# Designing a minibinder for a DUF302 protein

The starting design is an 89-residue minibinder against a DUF302 domain-containing protein from Thermoanaerobacterium.

Target sequence: MGLDITKEVAYSFAEAVEKVKEALKGVGFGILVEIDMKDTIKKKIGKDMMNYVILGACNPTYAYEVLNIDPEVGLLLPCNVIVYEKSDGSVVVSAIDPLKALPSNDEKLSKIAEEVADKLKKAIDVL

Starting binder: NDDGLSDEERRRVYRRAIDRAMEENVEYVRIAFQKGAFDDPEVDRLHDQDHDLFSQLQRIEAEAGDLREFQRVLRELERVKREFLRAIQ

The two are predicted to dock like this:
């Protein structure tokens, strides 16, 4: 099992990036950061790579709750959702599964992580 | 908050309403994608409004906040959802 919630989608790369943002809003997650990795790598080291975007998705209420329980959870925030294009042209959307990424067995943290994972899965499922 | 509910009772009521609203969002977004409706700026604007109101409900739930405030925000969210559903048809 991977550390992610993953789906291959029937959209172009650009469409998938926009649609995943809309789907995430539907489950209460806004985008705090968007990193165009292809552009970044080209600018920084002159190398080409596939279309690849990292989205930092956040629900501030959940973030506040988990950081009050354990500030070290900030190492996992924001929730990364990635979109990338394979060499065959297929497009993949993947979100971190916060249940699998948790650094502790705290019961309150695990329950919040279950809720976050469920919402991320629901968002990806509509794509 | 003089509504006769404990904090836990309020959170449970709020959580049920929030879960229902999210289920509606999932379905409406699925329909909107099938129809390409997000190309319309009005649909996009209504979805942003929905997101903001949904976030407010989650905050009130987390704080075990005032029931009347929750109900006010929920009614506004329901109005926005009706407009959204109309706009994506």
């Amino acid at each position: 099992m991977g550390l992610d919630i993953t789906k291959e989608v029937a959209y172009s790369f650009a469409e998938a990036v926009e649609k995943v943002k809309e789907a995430l809003k539907g489950v209460g997650f806004g985008i705090l950061v968007e990193i165009d990795m292809k552009d970044t790598i080209k600018k920084k080291i002159g190398k080409d790579m596939m279309n690849y975007v990292i989205l930092g998705a956040c629900n501030p209420t959940y973030a506040y709750e988990v950081l009050n329980i354990d500030p070290e959870v900030g190492l996992l925030l924001p929730c990364n959702v990635i979109v990338y294009e394979k060499s065959d042209g297929s497009v993949v959307v993947s979100a971190i599964d916060p249940l699998k990424a948790l650094p502790s067995n705290d019961e309150k943290l695990s329950k919040i992580a279950e809720e976050v994972a469920d919402k991320l899965k629901k968002a990806i499922d509509v794509l | 908050n003089d509504d006769g509910l404990s904090d836990e009772e309020r959170r449970r009521v709020y959580r049920r309403a929030i879960d229902r609203a999210m289920e509606e969002n999932v379905e409406y977004v699925r329909i909107a994608f099938q129809k390409g409706a997000f190309d319309d700026p009005e649909v996009d604007r209504l979805h942003d409004q929905d997101h903001d109101l949904f976030s407010q409900l989650q905050r009130i739930e987390a704080e075990a906040g005032d029931l009347r405030e929750f109900q006010r925000v929920l009614r506004e969210l329901e109005r926005v959802k009706r407009e959204f559903l109309r706009a994506i048809q």

Every structure and binding outcome here comes from computation rather than experiment.

Two binder helices meet the target. On helix 1, Arg15 forms a salt bridge with target Glu115, Met22 lies against target Val27, Lys119 and Lys122, and Phe33 nestles near target Ala23 and Val126. On helix 2, His47, Asp48, His51 and Phe54 follow the target from Glu22 in a helix to Gly28 in the adjoining loop.

Each trial changes the template, meaning the best binder so far, and is judged against it.

## Trial 1: R30E

With R30E, predicted affinity falls far below the template's. Arg30, on helix 1, rests against target Val126, and the variant cannot be placed with confidence. Arginine's long side chain may cover that valine in a way glutamate cannot.

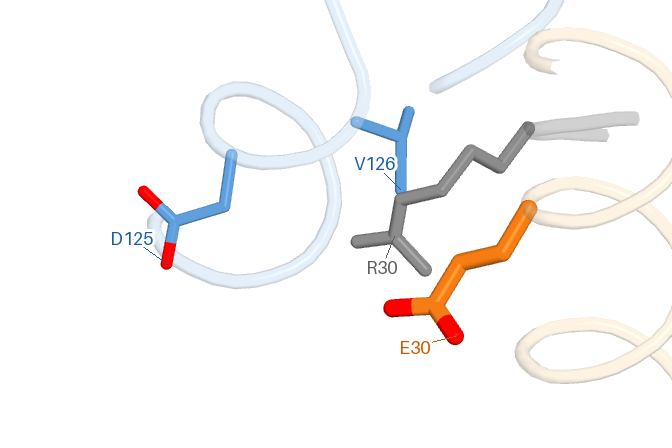
R30E near target Asp125 and Val126, with the old side chain gray, the new one orange and target residues blue. Here and below, any dashes link polar atoms that lie close in one sampled model; only those that persist from model to model count as bonds in the text.

## Trial 2: F38R and D44H

When F38R and D44H are made together, predicted binding worsens. In the template, loop residue Phe38 touches target Glu22, and Asp44 on helix 2 sits near that like charge. The variant has no reliable pose, and neither change can be blamed alone.

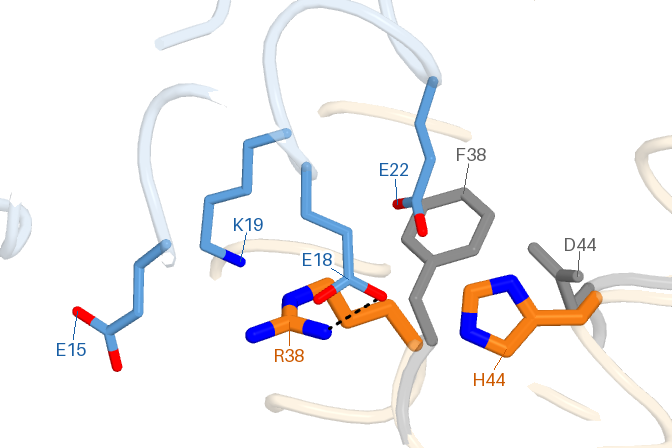
F38R and D44H near target Glu15, Glu18, Lys19 and Glu22.

## Trial 3: F33M

For the F33M variant, binding is expected to deteriorate. Binder Phe33 contacts target Lys19, Glu22, Ala23, Val126 and Leu127, whereas methionine keeps only Lys19 and Ala23. A broad ring apparently bridges these target segments better than a flexible chain.

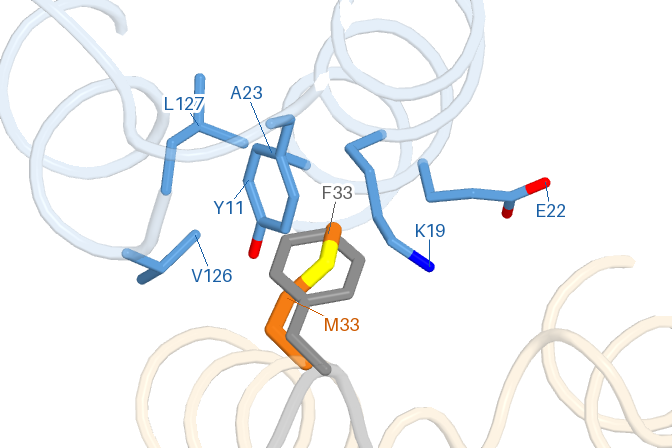
F33M among target Lys19, Glu22, Ala23, Val126 and Leu127.

## Trial 4: R15K and H47Y

Introducing R15K and H47Y lowers predicted affinity. Binder Lys15 loses arginine's salt bridge to target Glu115. Where binder His47 hydrogen-bonds to the backbone of target Glu22, tyrosine instead meets target Lys122 and bonds to Asp125. The whole binder shifts, separating its Phe33 from target Ala23 and its Phe38 from target Glu22. Either change could be responsible.

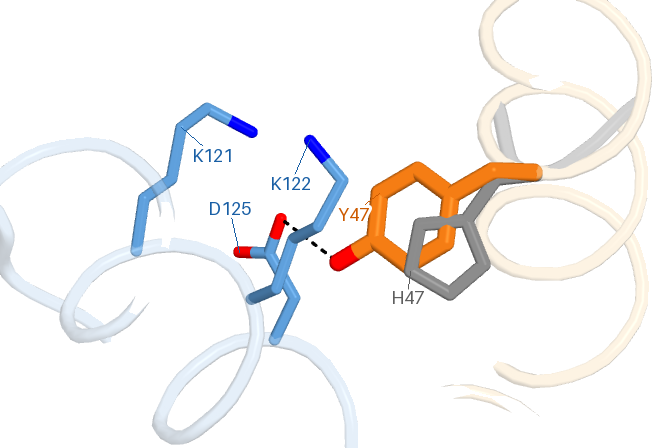
H47Y near target Lys121, Lys122 and Asp125, with the old binder laid onto the new pose.

## Trial 5: H51D

With H51D, computed affinity is greatly diminished. His51, on helix 2, hydrogen-bonds to the backbone of target Lys25 and lies against Lys25 and Gly28. Aspartate yields no dependable pose, perhaps because a short acid neither covers this surface nor donates a hydrogen bond.

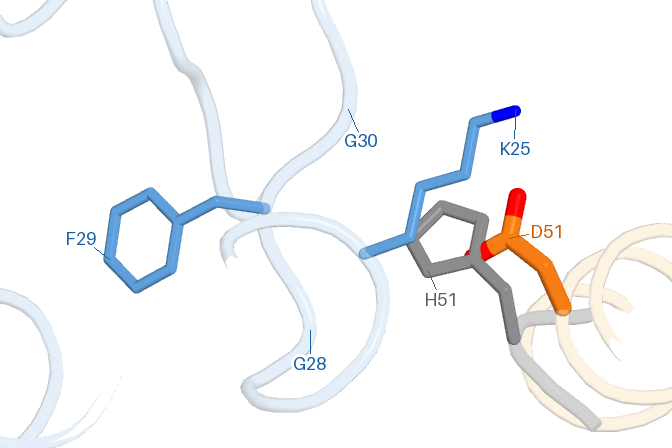
H51D beside target Lys25, Gly28, Phe29 and Gly30.

## Trial 6: R30V and D48E

After R30V and D48E, modelled binding worsens sharply. The template sets Arg30 against target Val126 and pairs Asp48 with target Lys25, while the variant's placement is uncertain. Shortening Arg30 may again hurt, but lengthening the acid could also matter.

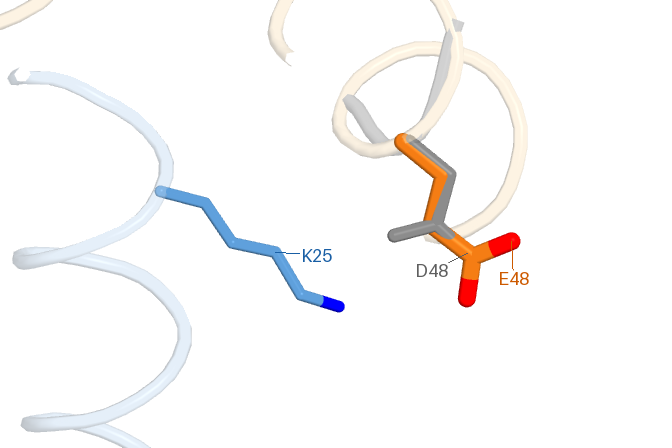
D48E near target Lys25, with the variant laid onto the template's pose.

## Trial 7: H47R and Q58H

For H47R with Q58H, binding is predicted to deteriorate severely. On helix 2, His47 grips target Glu22 and Lys25, while Gln58 only grazes target Gly28, Asn59 and Thr61. No convincing pose emerges. Losing the histidine's backbone hydrogen bond is a plausible cause, though it is not tested alone.

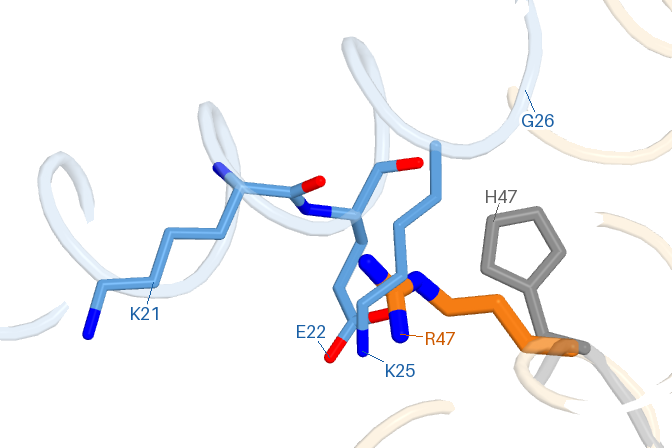
H47R near target Lys21, Glu22, Lys25 and Gly26, with the variant laid onto the template's pose.

## Trial 8: N25M

Introducing N25M greatly lowers predicted affinity. Asn25, on helix 1, touches target Gly26 and hydrogen-bonds to its backbone. Methionine has no amide to repeat that bond, which may explain why the variant finds no clear seat.

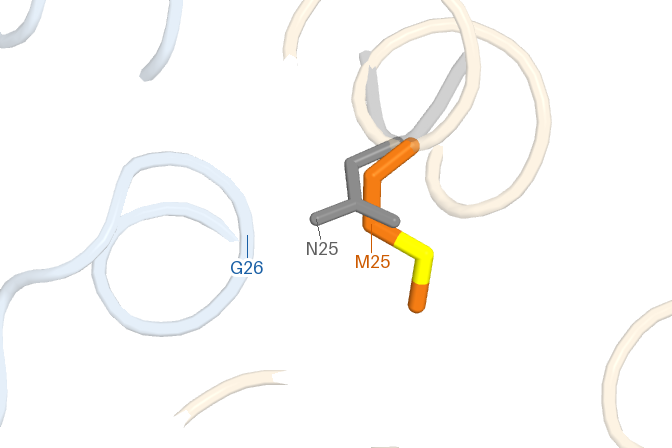
N25M beside target Gly26.

## Trial 9: H51T

With H51T, modelled affinity drops steeply. The template's histidine spans target Lys25 and Gly28, but the threonine variant cannot be reliably positioned. Threonine can donate a hydrogen bond, so reach or ring surface is probably what it lacks.

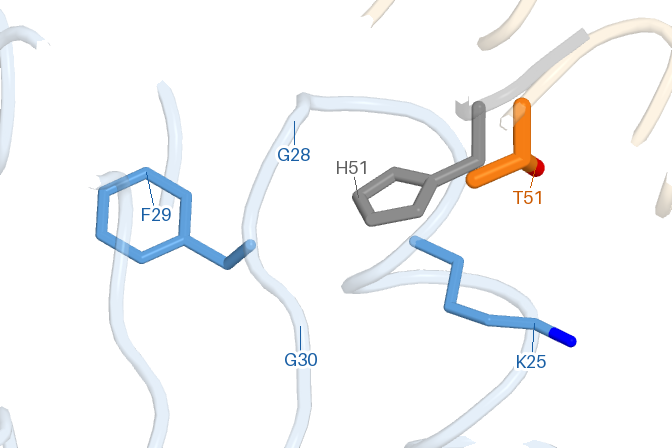
H51T beside target Lys25, Gly28, Phe29 and Gly30.

## Trial 10: H51Y

When H51Y is made, predicted binding improves. Tyrosine keeps contact with target Lys25 and Gly28 and extends to Phe29 and Gly30, bonding to the backbone of Gly30 in place of Lys25. Taken with aspartate and threonine, this suggests that the glycine-rich surface favors a flat ring with a polar tip. H51Y enters the template.

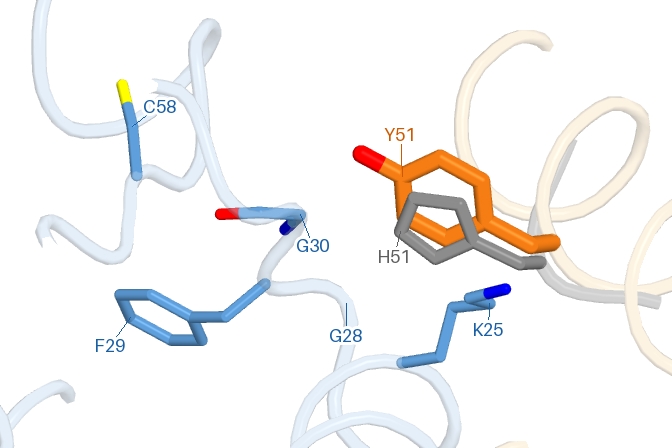
H51Y beside target Lys25, Gly28, Phe29 and Gly30.

## Trial 11: F38L

For the F38L variant, binding is expected to weaken greatly. Leucine still touches target Glu22, and binder Glu61 no longer sits near the like charge of target Glu65. These contacts do not explain the loss.

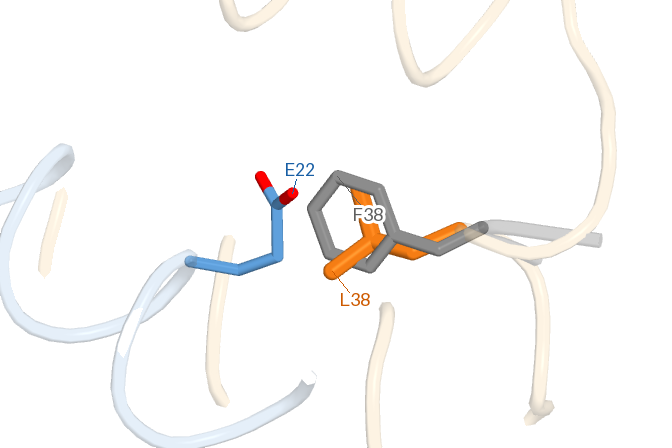
F38L beside target Glu22.

## Trial 12: D44K

Introducing D44K raises predicted affinity. Binder Asp44 holds a negative charge near target Glu22, whereas lysine only brushes that residue. The gain probably reflects relief of repulsion, since no salt bridge appears. D44K is carried forward.

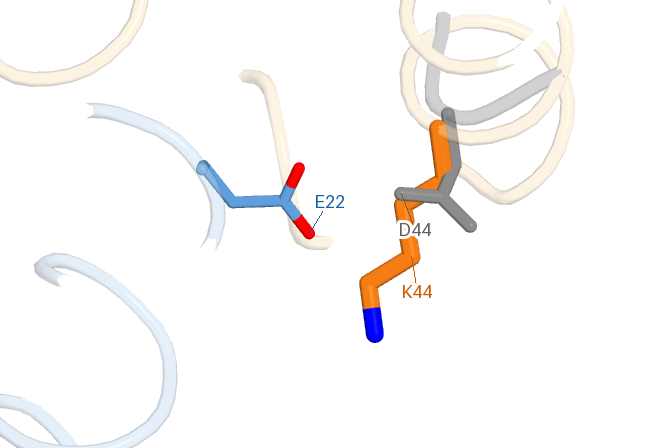
D44K beside target Glu22.

## Trial 13: S55Q and A62F

With S55Q and A62F, computed affinity improves. On helix 2, Ser55 has no lasting contact, but glutamine hydrogen-bonds to the backbone of target Gly28. Binder Ala62 scarcely reaches the target, but phenylalanine lies across its helical Thr61, Tyr64 and Glu65. Added reach may help at either position, and both changes join the template.

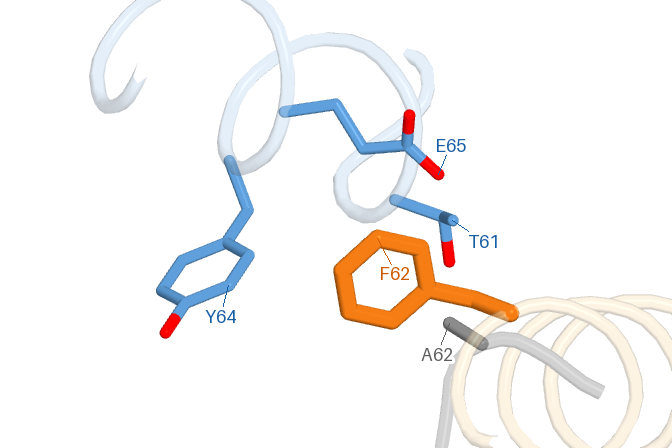
A62F beside target Thr61, Tyr64 and Glu65.

## Trial 14: Q58E

After Q58E, predicted binding roughly holds. Binder Gln58 now bonds to target Asn59 and touches Thr61. Glutamate keeps the bond and adds a salt bridge to target Lys119, but the Thr61 contact goes, as does binder Gln55's bond to target Gly28. Gains and losses seem to cancel, and the template stands.

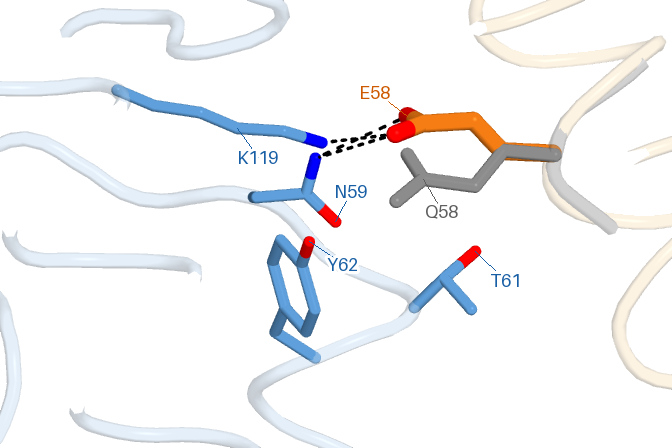
Q58E among target Asn59, Thr61, Tyr62 and Lys119.

## Trial 15: Q55M

For the Q55M variant, binding is predicted to deteriorate. Methionine touches target Gly28 without glutamine's hydrogen bond. Binder Met22 also loses target Lys122, and binder Tyr51 loses target Phe29, apparently with little compensation.

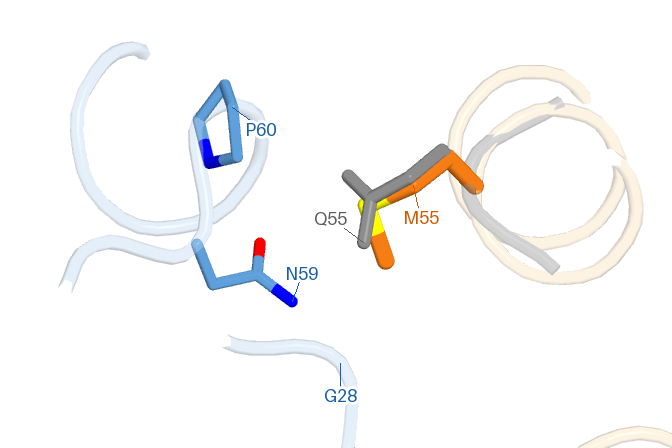
Q55M near target Gly28, Asn59 and Pro60.

## Trial 16: Q55V

Introducing Q55V keeps predicted affinity about level. Valine gives up the bond to target Gly28 but touches Pro60 and makes a backbone hydrogen bond with Thr61. Binder Val26 gains target Val126, while binder Tyr51 loses its bond to target Gly30. Glutamine's bond thus seems replaceable when other contacts compensate. The template keeps Gln55.

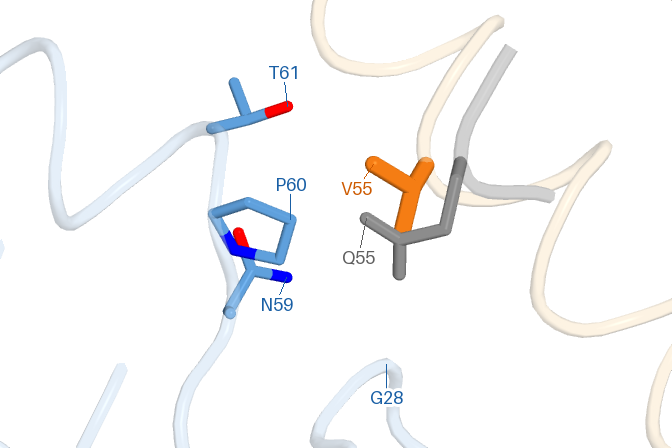
Q55V near target Gly28, Asn59, Pro60 and Thr61.

## Trial 17: F33Y

With F33Y, modelled affinity diminishes. Tyrosine bonds to the backbones of target Lys19 and Ala23, and binder Val26 gains target Val126, but the ring's packing against target Glu22 and Ala23 is lost. As with methionine, fit appears to suffer, and the new bonds may not repay the cost of burying a hydroxyl.

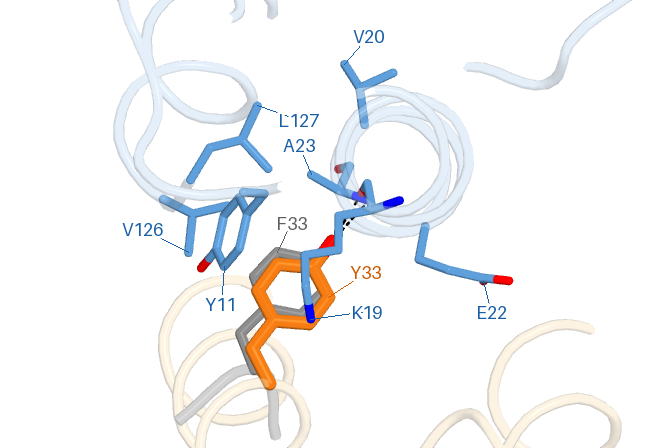
F33Y among target Lys19, Glu22, Ala23, Val126 and Leu127.

## Trial 18: N25Y

When N25Y is made, predicted binding worsens. Tyrosine touches target Gly26 without bonding to it. Binder Arg30 gains a bond to the backbone of target Asp125, while binder Met22 loses target Lys122. Together with N25M, this suggests that the exposed glycine backbone prefers a small amide.

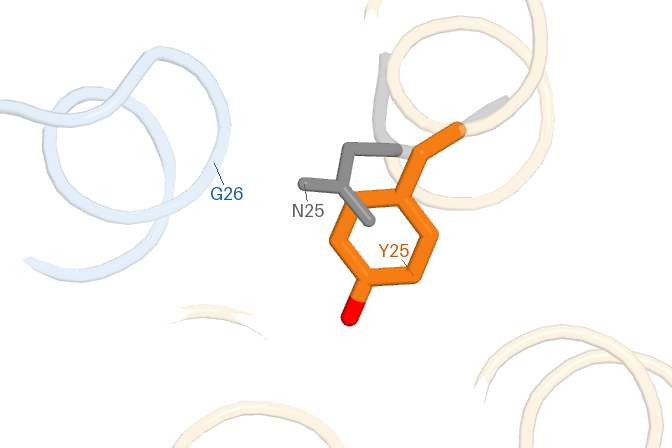
N25Y beside target Gly26.

## What this target wants

The best design carries H51Y, D44K, S55Q and A62F. It has a confidently modelled interface and is predicted to bind far better than the start.

Final binder: NDDGLSDEERRRVYRRAIDRAMEENVEYVRIAFQKGAFDDPEVKRLHDQDYDLFQQLQRIEFEAGDLREFQRVLRELERVKREFLRAIQ

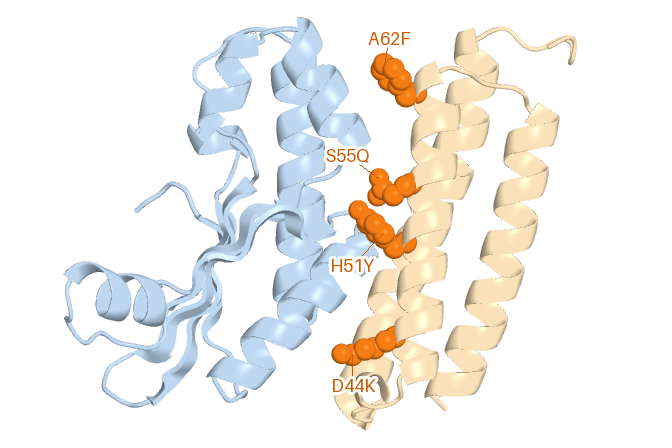
The final complex, with the target pale blue, the binder pale orange and side chains that differ from the start as orange spheres.

On binder helix 1, the predictions favor phenylalanine at 33 to bridge two target segments, asparagine at 25 to bond with target Gly26, and arginine at 30 against target Val126. Binder Arg15 and Met22 also make contacts, though neither is tested alone. In the loop, Phe38 is strongly preferred to leucine.

On helix 2, they favor tyrosine at 51 along the target's glycine-rich stretch, and lysine over aspartate at 44. Binder His47 and Asp48 seem worth keeping, and Gln55 and Phe62 worth adding, although that evidence comes from paired changes. Position 55 tolerates valine but suffers with methionine, and 58 tolerates glutamate.

The predictions discourage short side chains at 51, bulky ones at 25, glutamate at 30, and even close substitutes for Phe33. An added hydrogen bond or salt bridge should always be weighed against the contacts it displaces.